# Mutating a minibinder against a DUF192 domain-containing protein

The target was a DUF192 domain-containing protein from Bdellovibrionota.

Target sequence: MAFFQSPWTPFDTDSGGRKVLKLKSLKNQAVIADKCIVAERFLDRLRGLIGRTLLASGEGMLFPRCNDVHMWFMRIPIDIVFLTELPGIEGSRKFKVCSVREQAMPWRLLPLRDGRAEHTLELPAGTVRAQSIHPGDELCIA

Starting binder sequence: MSIKEEALKVLDELARKFENEEISREAAIEAVEKLLEKAKERRESEKAIKMFKHLISWLKKAPKEDLAELADIMKEIIEEVLQ

Folding the sequences together gives this model.
Amino acid sequence: MAFFQSPWTPFDTDSGGRKVLKLKSLKNQAVIADKCIVAERFLDRLRGLIGRTLLASGEGMLFPRCNDVHMWFMRIPIDIVFLTELPGIEGSRKFKVCSVREQAMPWRLLPLRDGRAEHTLELPAGTVRAQSIHPGDELCIA
Amino acid sequence: MSIKEEALKVLDELARKFENEEISREAAIEAVEKLLEKAKERRESEKAIKMFKHLISWLKKAPKEDLAELADIMKEIIEEVLQ
């Protein structure tokens, strides 16, 4: 089955309506984020846009069907990873890194975007460097 | 009264009215459009103007059940953006 060409399928929700994922890099099996919130609901996406004063190590936020980021409601710098979805193995979701934006600063007037991307992953500033995340890398849900 | 104080007052009322089902989405949009018009007349910052435009856009897009909580989020944004 070729998940690459499938329509977007929402992640299953847990109790409370929010999905939390563990993401890891396939090249070295490193855990990129062990508490990655999936922002599928309107309010969850909006909460990812405003006023966060902390995004702790191991945390992250995945924005399905999103390829641009507005920074000017943000209070902290973040790392941004733009993703495409790849065909998974046995139903597992897999992604390819299109591009990264390290240390995206608050209050940028212009959005950060990648027209090739299907999804956006937001991580604590410094994670991309610390985990050696590069374009072409493959990530999977663990 | 500052545009910030006016906006917070409007959003407090919208949050209450959405919670009690006393206001339509369209009426809420009109209330925020009036704030945008005042901000333009008073020559508020580009940041403030864009903020009000975003608030209107969100009111148009949000599911009905989210409107009360959205009004609270909009208040948080006003606190951050306006002096």

All structures and binding effects described here were predicted by a model, not measured in experiments.

## D66V, E69Q and E76K

By the model's account, D66V, E69Q and E76K together likely diminished binding greatly. On the binder's fourth helix, D66 and E69 had rested against target L43, while E69 and E76 had formed salt bridges with target R47. The mutant could not be placed reliably, plausibly because it had lost negative charge facing that arginine. The starting design remained the running best.

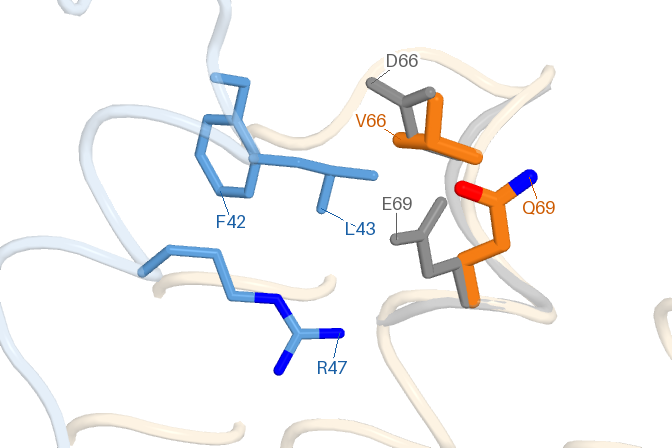
E69Q and D66V, overlaid on the earlier pose near target F42, L43 and R47, with old side chains gray, new ones orange and target residues blue. Each close-up shows one of several predicted models, with close polar atoms joined by dashes; the text counts only contacts that most of the models share.

## W58I

Following W58I, the target was predicted to be bound less well than by the running best. The tryptophan, on binder helix 3, had spanned target F42, L46 and F73. The smaller isoleucine no longer reached F73, which suggested that this hydrophobic patch called for a broad side chain.

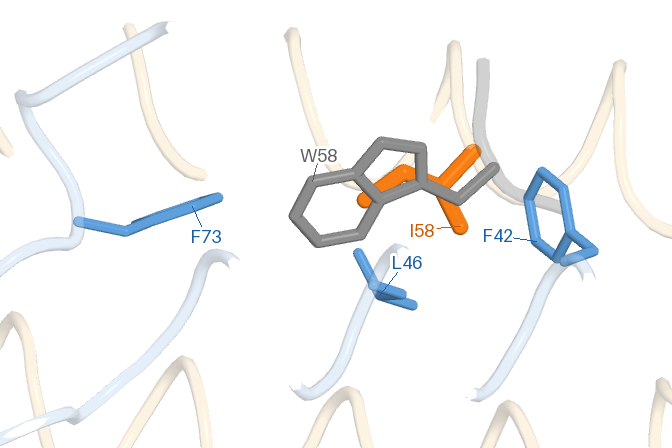
W58I beside target F42, L46 and F73.

## M51I and E76D

Predicted affinity after M51I and E76D stood below that of the running best. Binder M51, on helix 3, had grazed target W72 and F73, whereas isoleucine made no lasting contact. Binder D76 kept the salt bridge to target R47, but binder H54, K61 and P63 lost aromatic contacts. Neither mutation could be blamed alone.

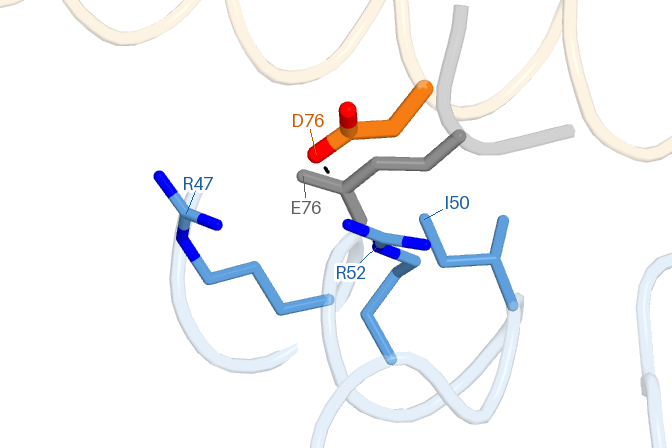
E76D beside target R47, I50 and R52.

## A62W and E76K

The model estimated that A62W with E76K sharply diminished binding. Binder A62, in the loop between helices 3 and 4, had sat against target F42, and binder E76 had paired with target R47. No dependable complex emerged, leaving crowding at the loop and charge repulsion as possible causes.

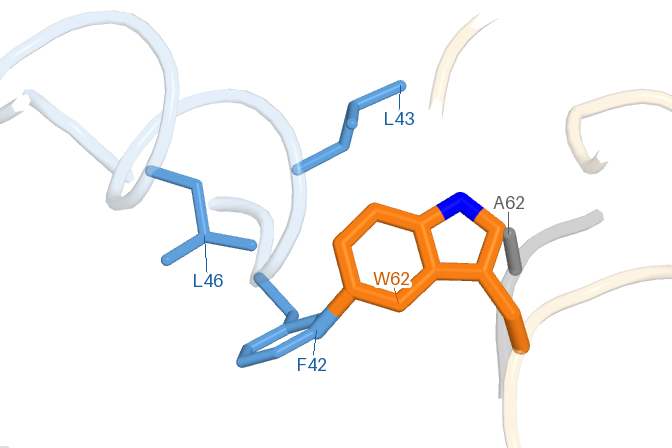
A62W near target F42, L43 and L46.

## I77L

After I77L, the binder was expected to bind more tightly. On helix 4, leucine met target I50 and F73 just as isoleucine had. Binder E80 gained a salt bridge to target R52, although some packing on target F42 and F73 was lost elsewhere. Moving the side chain's branch point may have let the helix settle differently. This mutant became the running best.

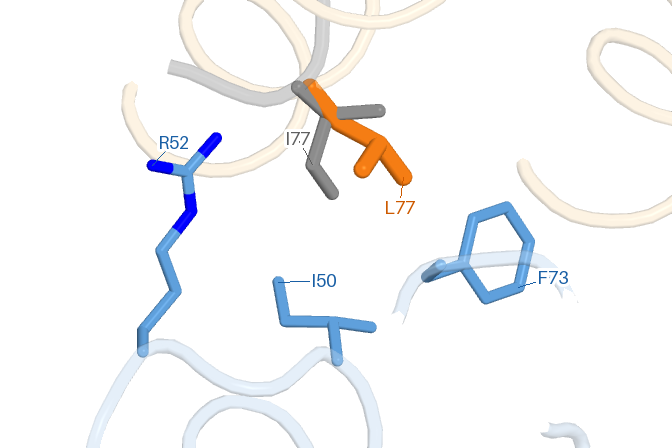
I77L among target I50, R52 and F73.

## K50Q, K61F and L70A

According to the model, K50Q, K61F and L70A likely weakened binding. Binder Q50 still lay against target W72, and F61, like the lysine before it, only skimmed target F42. Binder L70, on helix 4, had pressed on F42, while alanine merely brushed that patch. Binder E80 also lost its bridge to target R52, so the cost may have had several sources.

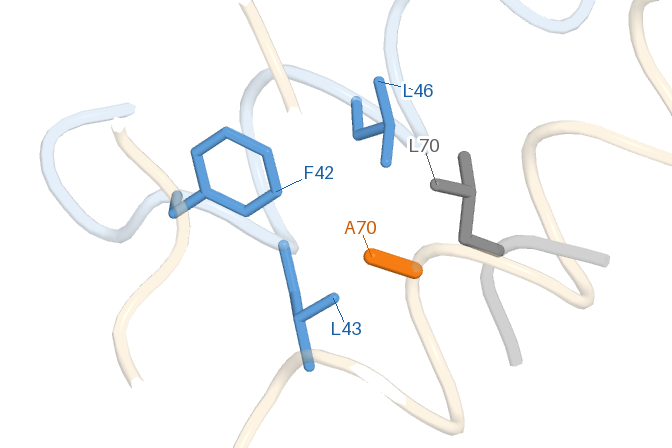
L70A facing target F42, L43 and L46.

## P63E

Following P63E, the target was expected to be held less well than by the running best. The binder's loop proline had touched target F42, but glutamate found no steady partner. Although binder D66 gained a salt bridge to target R41, this apparently did not make up for the proline's nonpolar surface or its restraint of the loop.

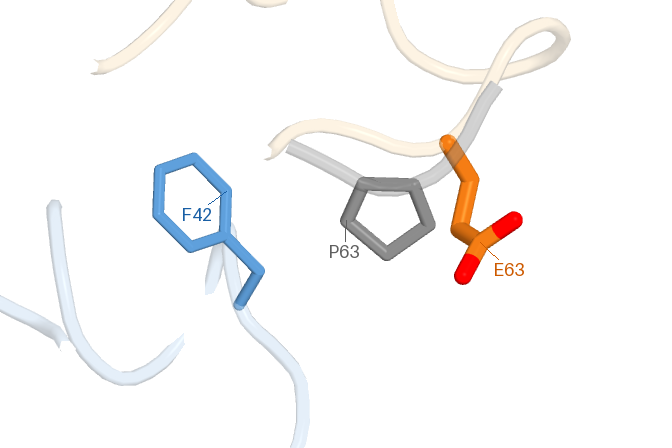
P63E next to target F42.

## F18L, K50I and H54E

Computed affinity after F18L, K50I and H54E stood above that of the running best. On binder helix 3, I50 kept the contact with target W72, and E54 retained target W72 and F73 while giving up the histidine's contact with target H70. Binder position 18, on helix 1, had no steady target contact in either form. Isoleucine may have suited the indole ring, and glutamate the arginine-rich site, but their contributions were not separated. All three were carried forward.

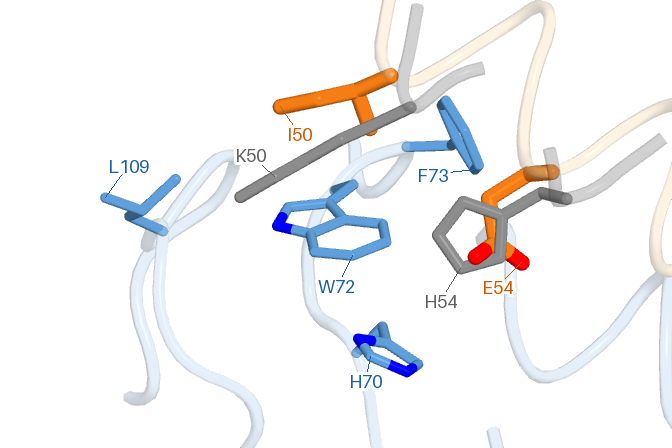
H54E and K50I with target H70, W72, F73 and L109.

## K47R and L55F

The model estimated that K47R with L55F boosted binding. Both lay on binder helix 3, where position 47 leaned on target W107 before and after, and position 55 made no lasting target contact. Binder V81 regained target F73. Arginine's flat, charged tip can stack on tryptophan, and phenylalanine may have adjusted the binder's own packing, so either could have helped. Both joined the running best.

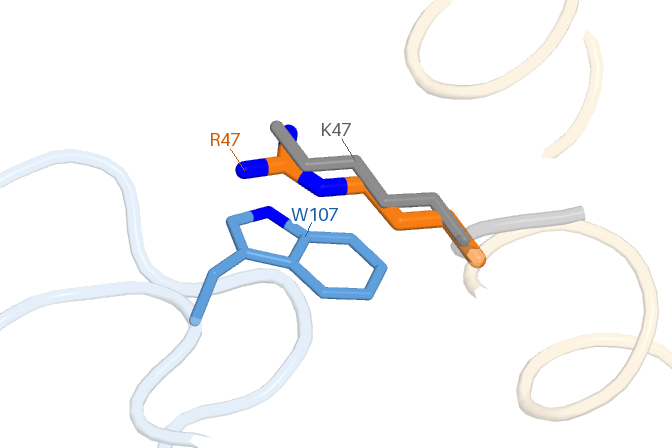
K47R beside target W107.

## L70I

After L70I, the binder was predicted to bind more loosely. Leucine had contacted target F42, and isoleucine reached target L43 and L46 as well, with further packing appearing elsewhere. The contacts did not explain the decline.

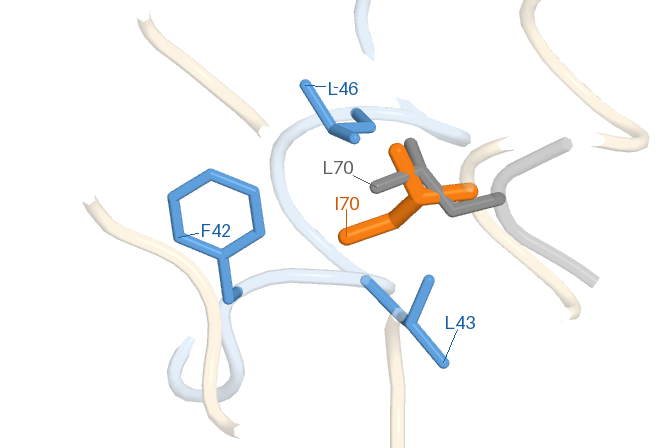
L70I facing target F42, L43 and L46.

## E37Q, E69P and E80D

From what the model said, E37Q, E69P and E80D likely diminished binding. Binder P69 still touched target L43 but could not pair with target R47, and the shorter D80 kept target R75 while losing R52. Binder position 37, on helix 2, had no steady partner on the target. Lost salt bridges were a plausible cause, as was proline's tendency to disturb helices.

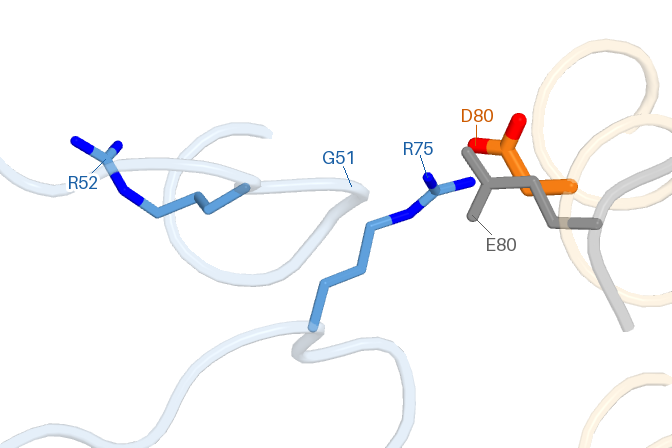
E80D near target G51, R52 and R75.

## D66F and E69D

Following D66F and E69D, the target was predicted to be bound far less well than by the running best. Binder D66 and E69 had paired with target R41 and R47, respectively, and both had touched target L43. The mutant's position on the target was uncertain. Removing one acid and shortening the other may have loosened this end of helix 4.

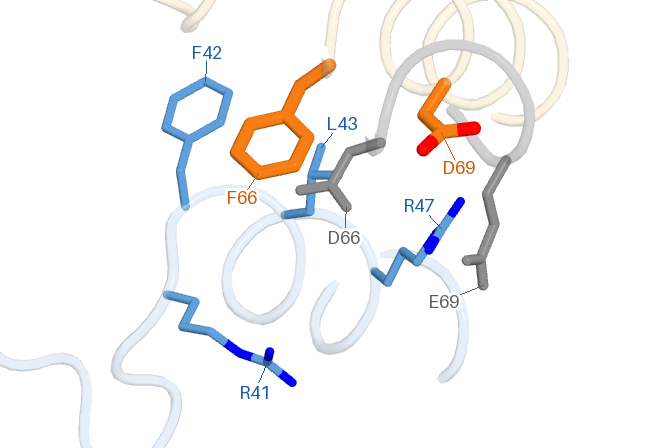
D66F and E69D near target R41, F42, L43 and R47.

## E76K

Modelled affinity after E76K alone stood far below that of the running best. Binder E76 no longer had a steady target contact in that design, yet lysine left no trustworthy bound arrangement. Charges act at a distance, so repulsion from the target's arginines was a reasonable inference. This mutation might also have accounted for much of the loss in the earlier mutants that carried it.

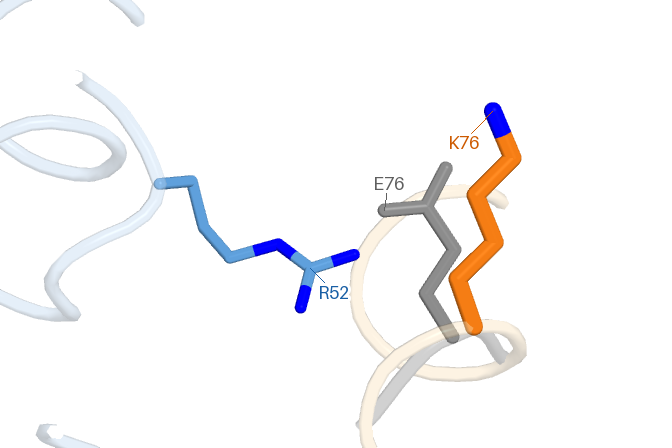
E76K, overlaid on the earlier pose near target R52.

## I50V, E54V and E76M

The model estimated that I50V, E54V and E76M greatly diminished binding. Binder V50 kept target W72, V54 kept target W72 and F73, and M76, like the glutamate, lacked a steady partner. Binder I73 lost target R47. Such modest contact changes hardly explained the drop, which may instead have reflected the loss of negative charge.

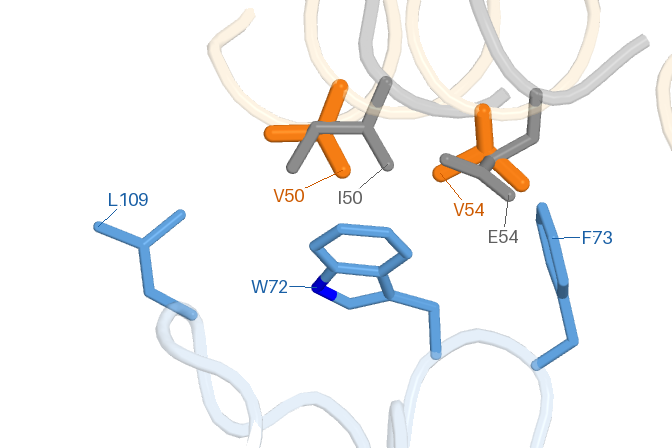
E54V and I50V with target W72, F73 and L109.

## I50F

After I50F, the binder was expected to hold the target more loosely. Both side chains lay against target W72, so the contacts offered no explanation. An aromatic partner was evidently not reason enough to favor an aromatic residue.

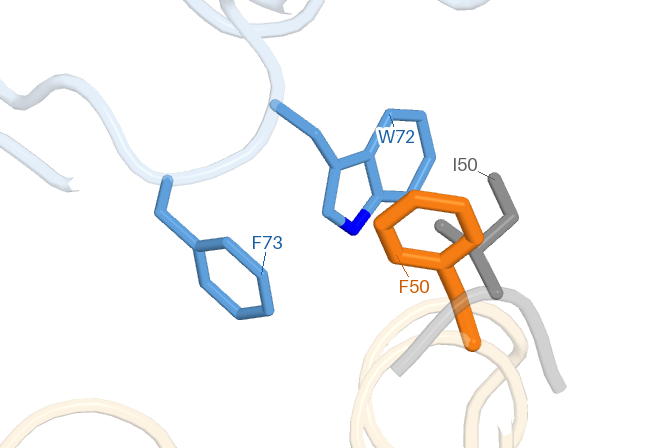
I50F beside target W72 and F73.

## K61A, E69D and L70K

By the model's estimate, K61A, E69D and L70K likely weakened binding severely. Binder K61 had only grazed target F42, L70 had rested on it, and E69 had bridged to target R47. The mutant had no reliable placement. A charge against the hydrophobic patch may have been costly, as may the shorter acid.

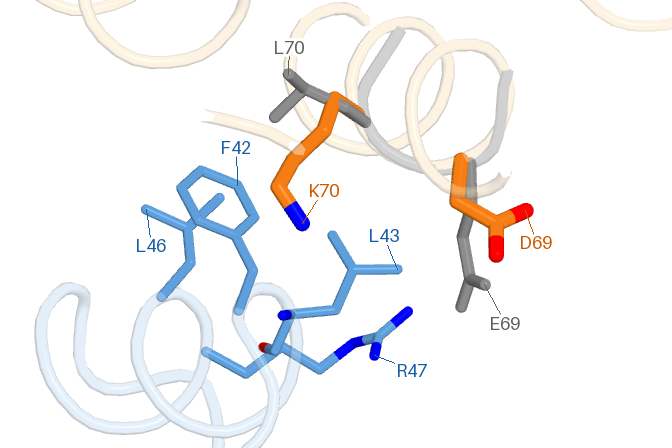
L70K and E69D, overlaid on the earlier pose near target F42, L43, L46 and R47.

## E54K, A62V and E69S

Following E54K, A62V and E69S, the target was predicted to be bound much less well than by the running best. The binder shifted, and its residues 51, 54 and 58 all lost target F73. Binder K54 kept target W72 and V62 kept target F42, but S69 only brushed target L43 and R47, without a salt bridge. A less negative binding face was again a plausible cause.

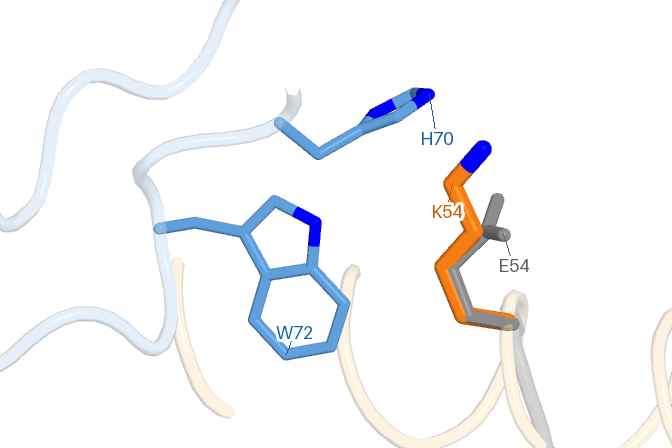
E54K near target H70 and W72, with the old binder overlaid on the new pose.

## The final design and the target's preferences

The best design overall carried F18L, K47R, K50I, H54E, L55F and I77L. It was predicted to bind far better than the starting design, and its interface was modelled with confidence.

Final binder sequence: MSIKEEALKVLDELARKLENEEISREAAIEAVEKLLEKAKERRESERAIIMFKEFISWLKKAPKEDLAELADIMKELIEEVLQ

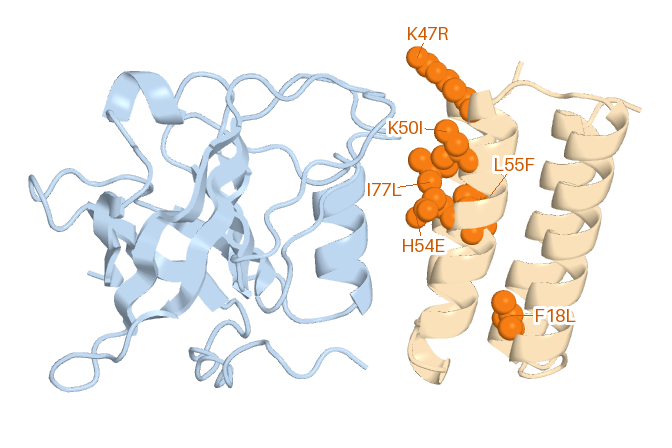
The final complex, with the target pale blue, the binder pale orange and the side chains that differ from the start as orange spheres.

The predictions favored a binder that covered the target's hydrophobic residues and offered acids to its arginines. On binder helix 3, the preferred combination set arginine at 47 against target W107, isoleucine at 50 against target W72, and methionine at 51 and glutamate at 54 against target F73. A broad tryptophan at 58 spanned target L46, I50 and F73. Binder A62, P63 and L70 gathered around target F42, while binder I73, L77 and V81 continued the nonpolar face along helix 4. Leucine was preferred to isoleucine at both 70 and 77.

The favored acids were binder D66 for target R41, E69 for target R47, and E80 for target R52 and R75, together with E76, even without a steady partner. The clearest thing to avoid was lysine at binder position 76, and every mutant that removed or shortened one of these acids was predicted to bind less well. The predictions also argued against isoleucine at 58, glutamate at 63 and phenylalanine at 50.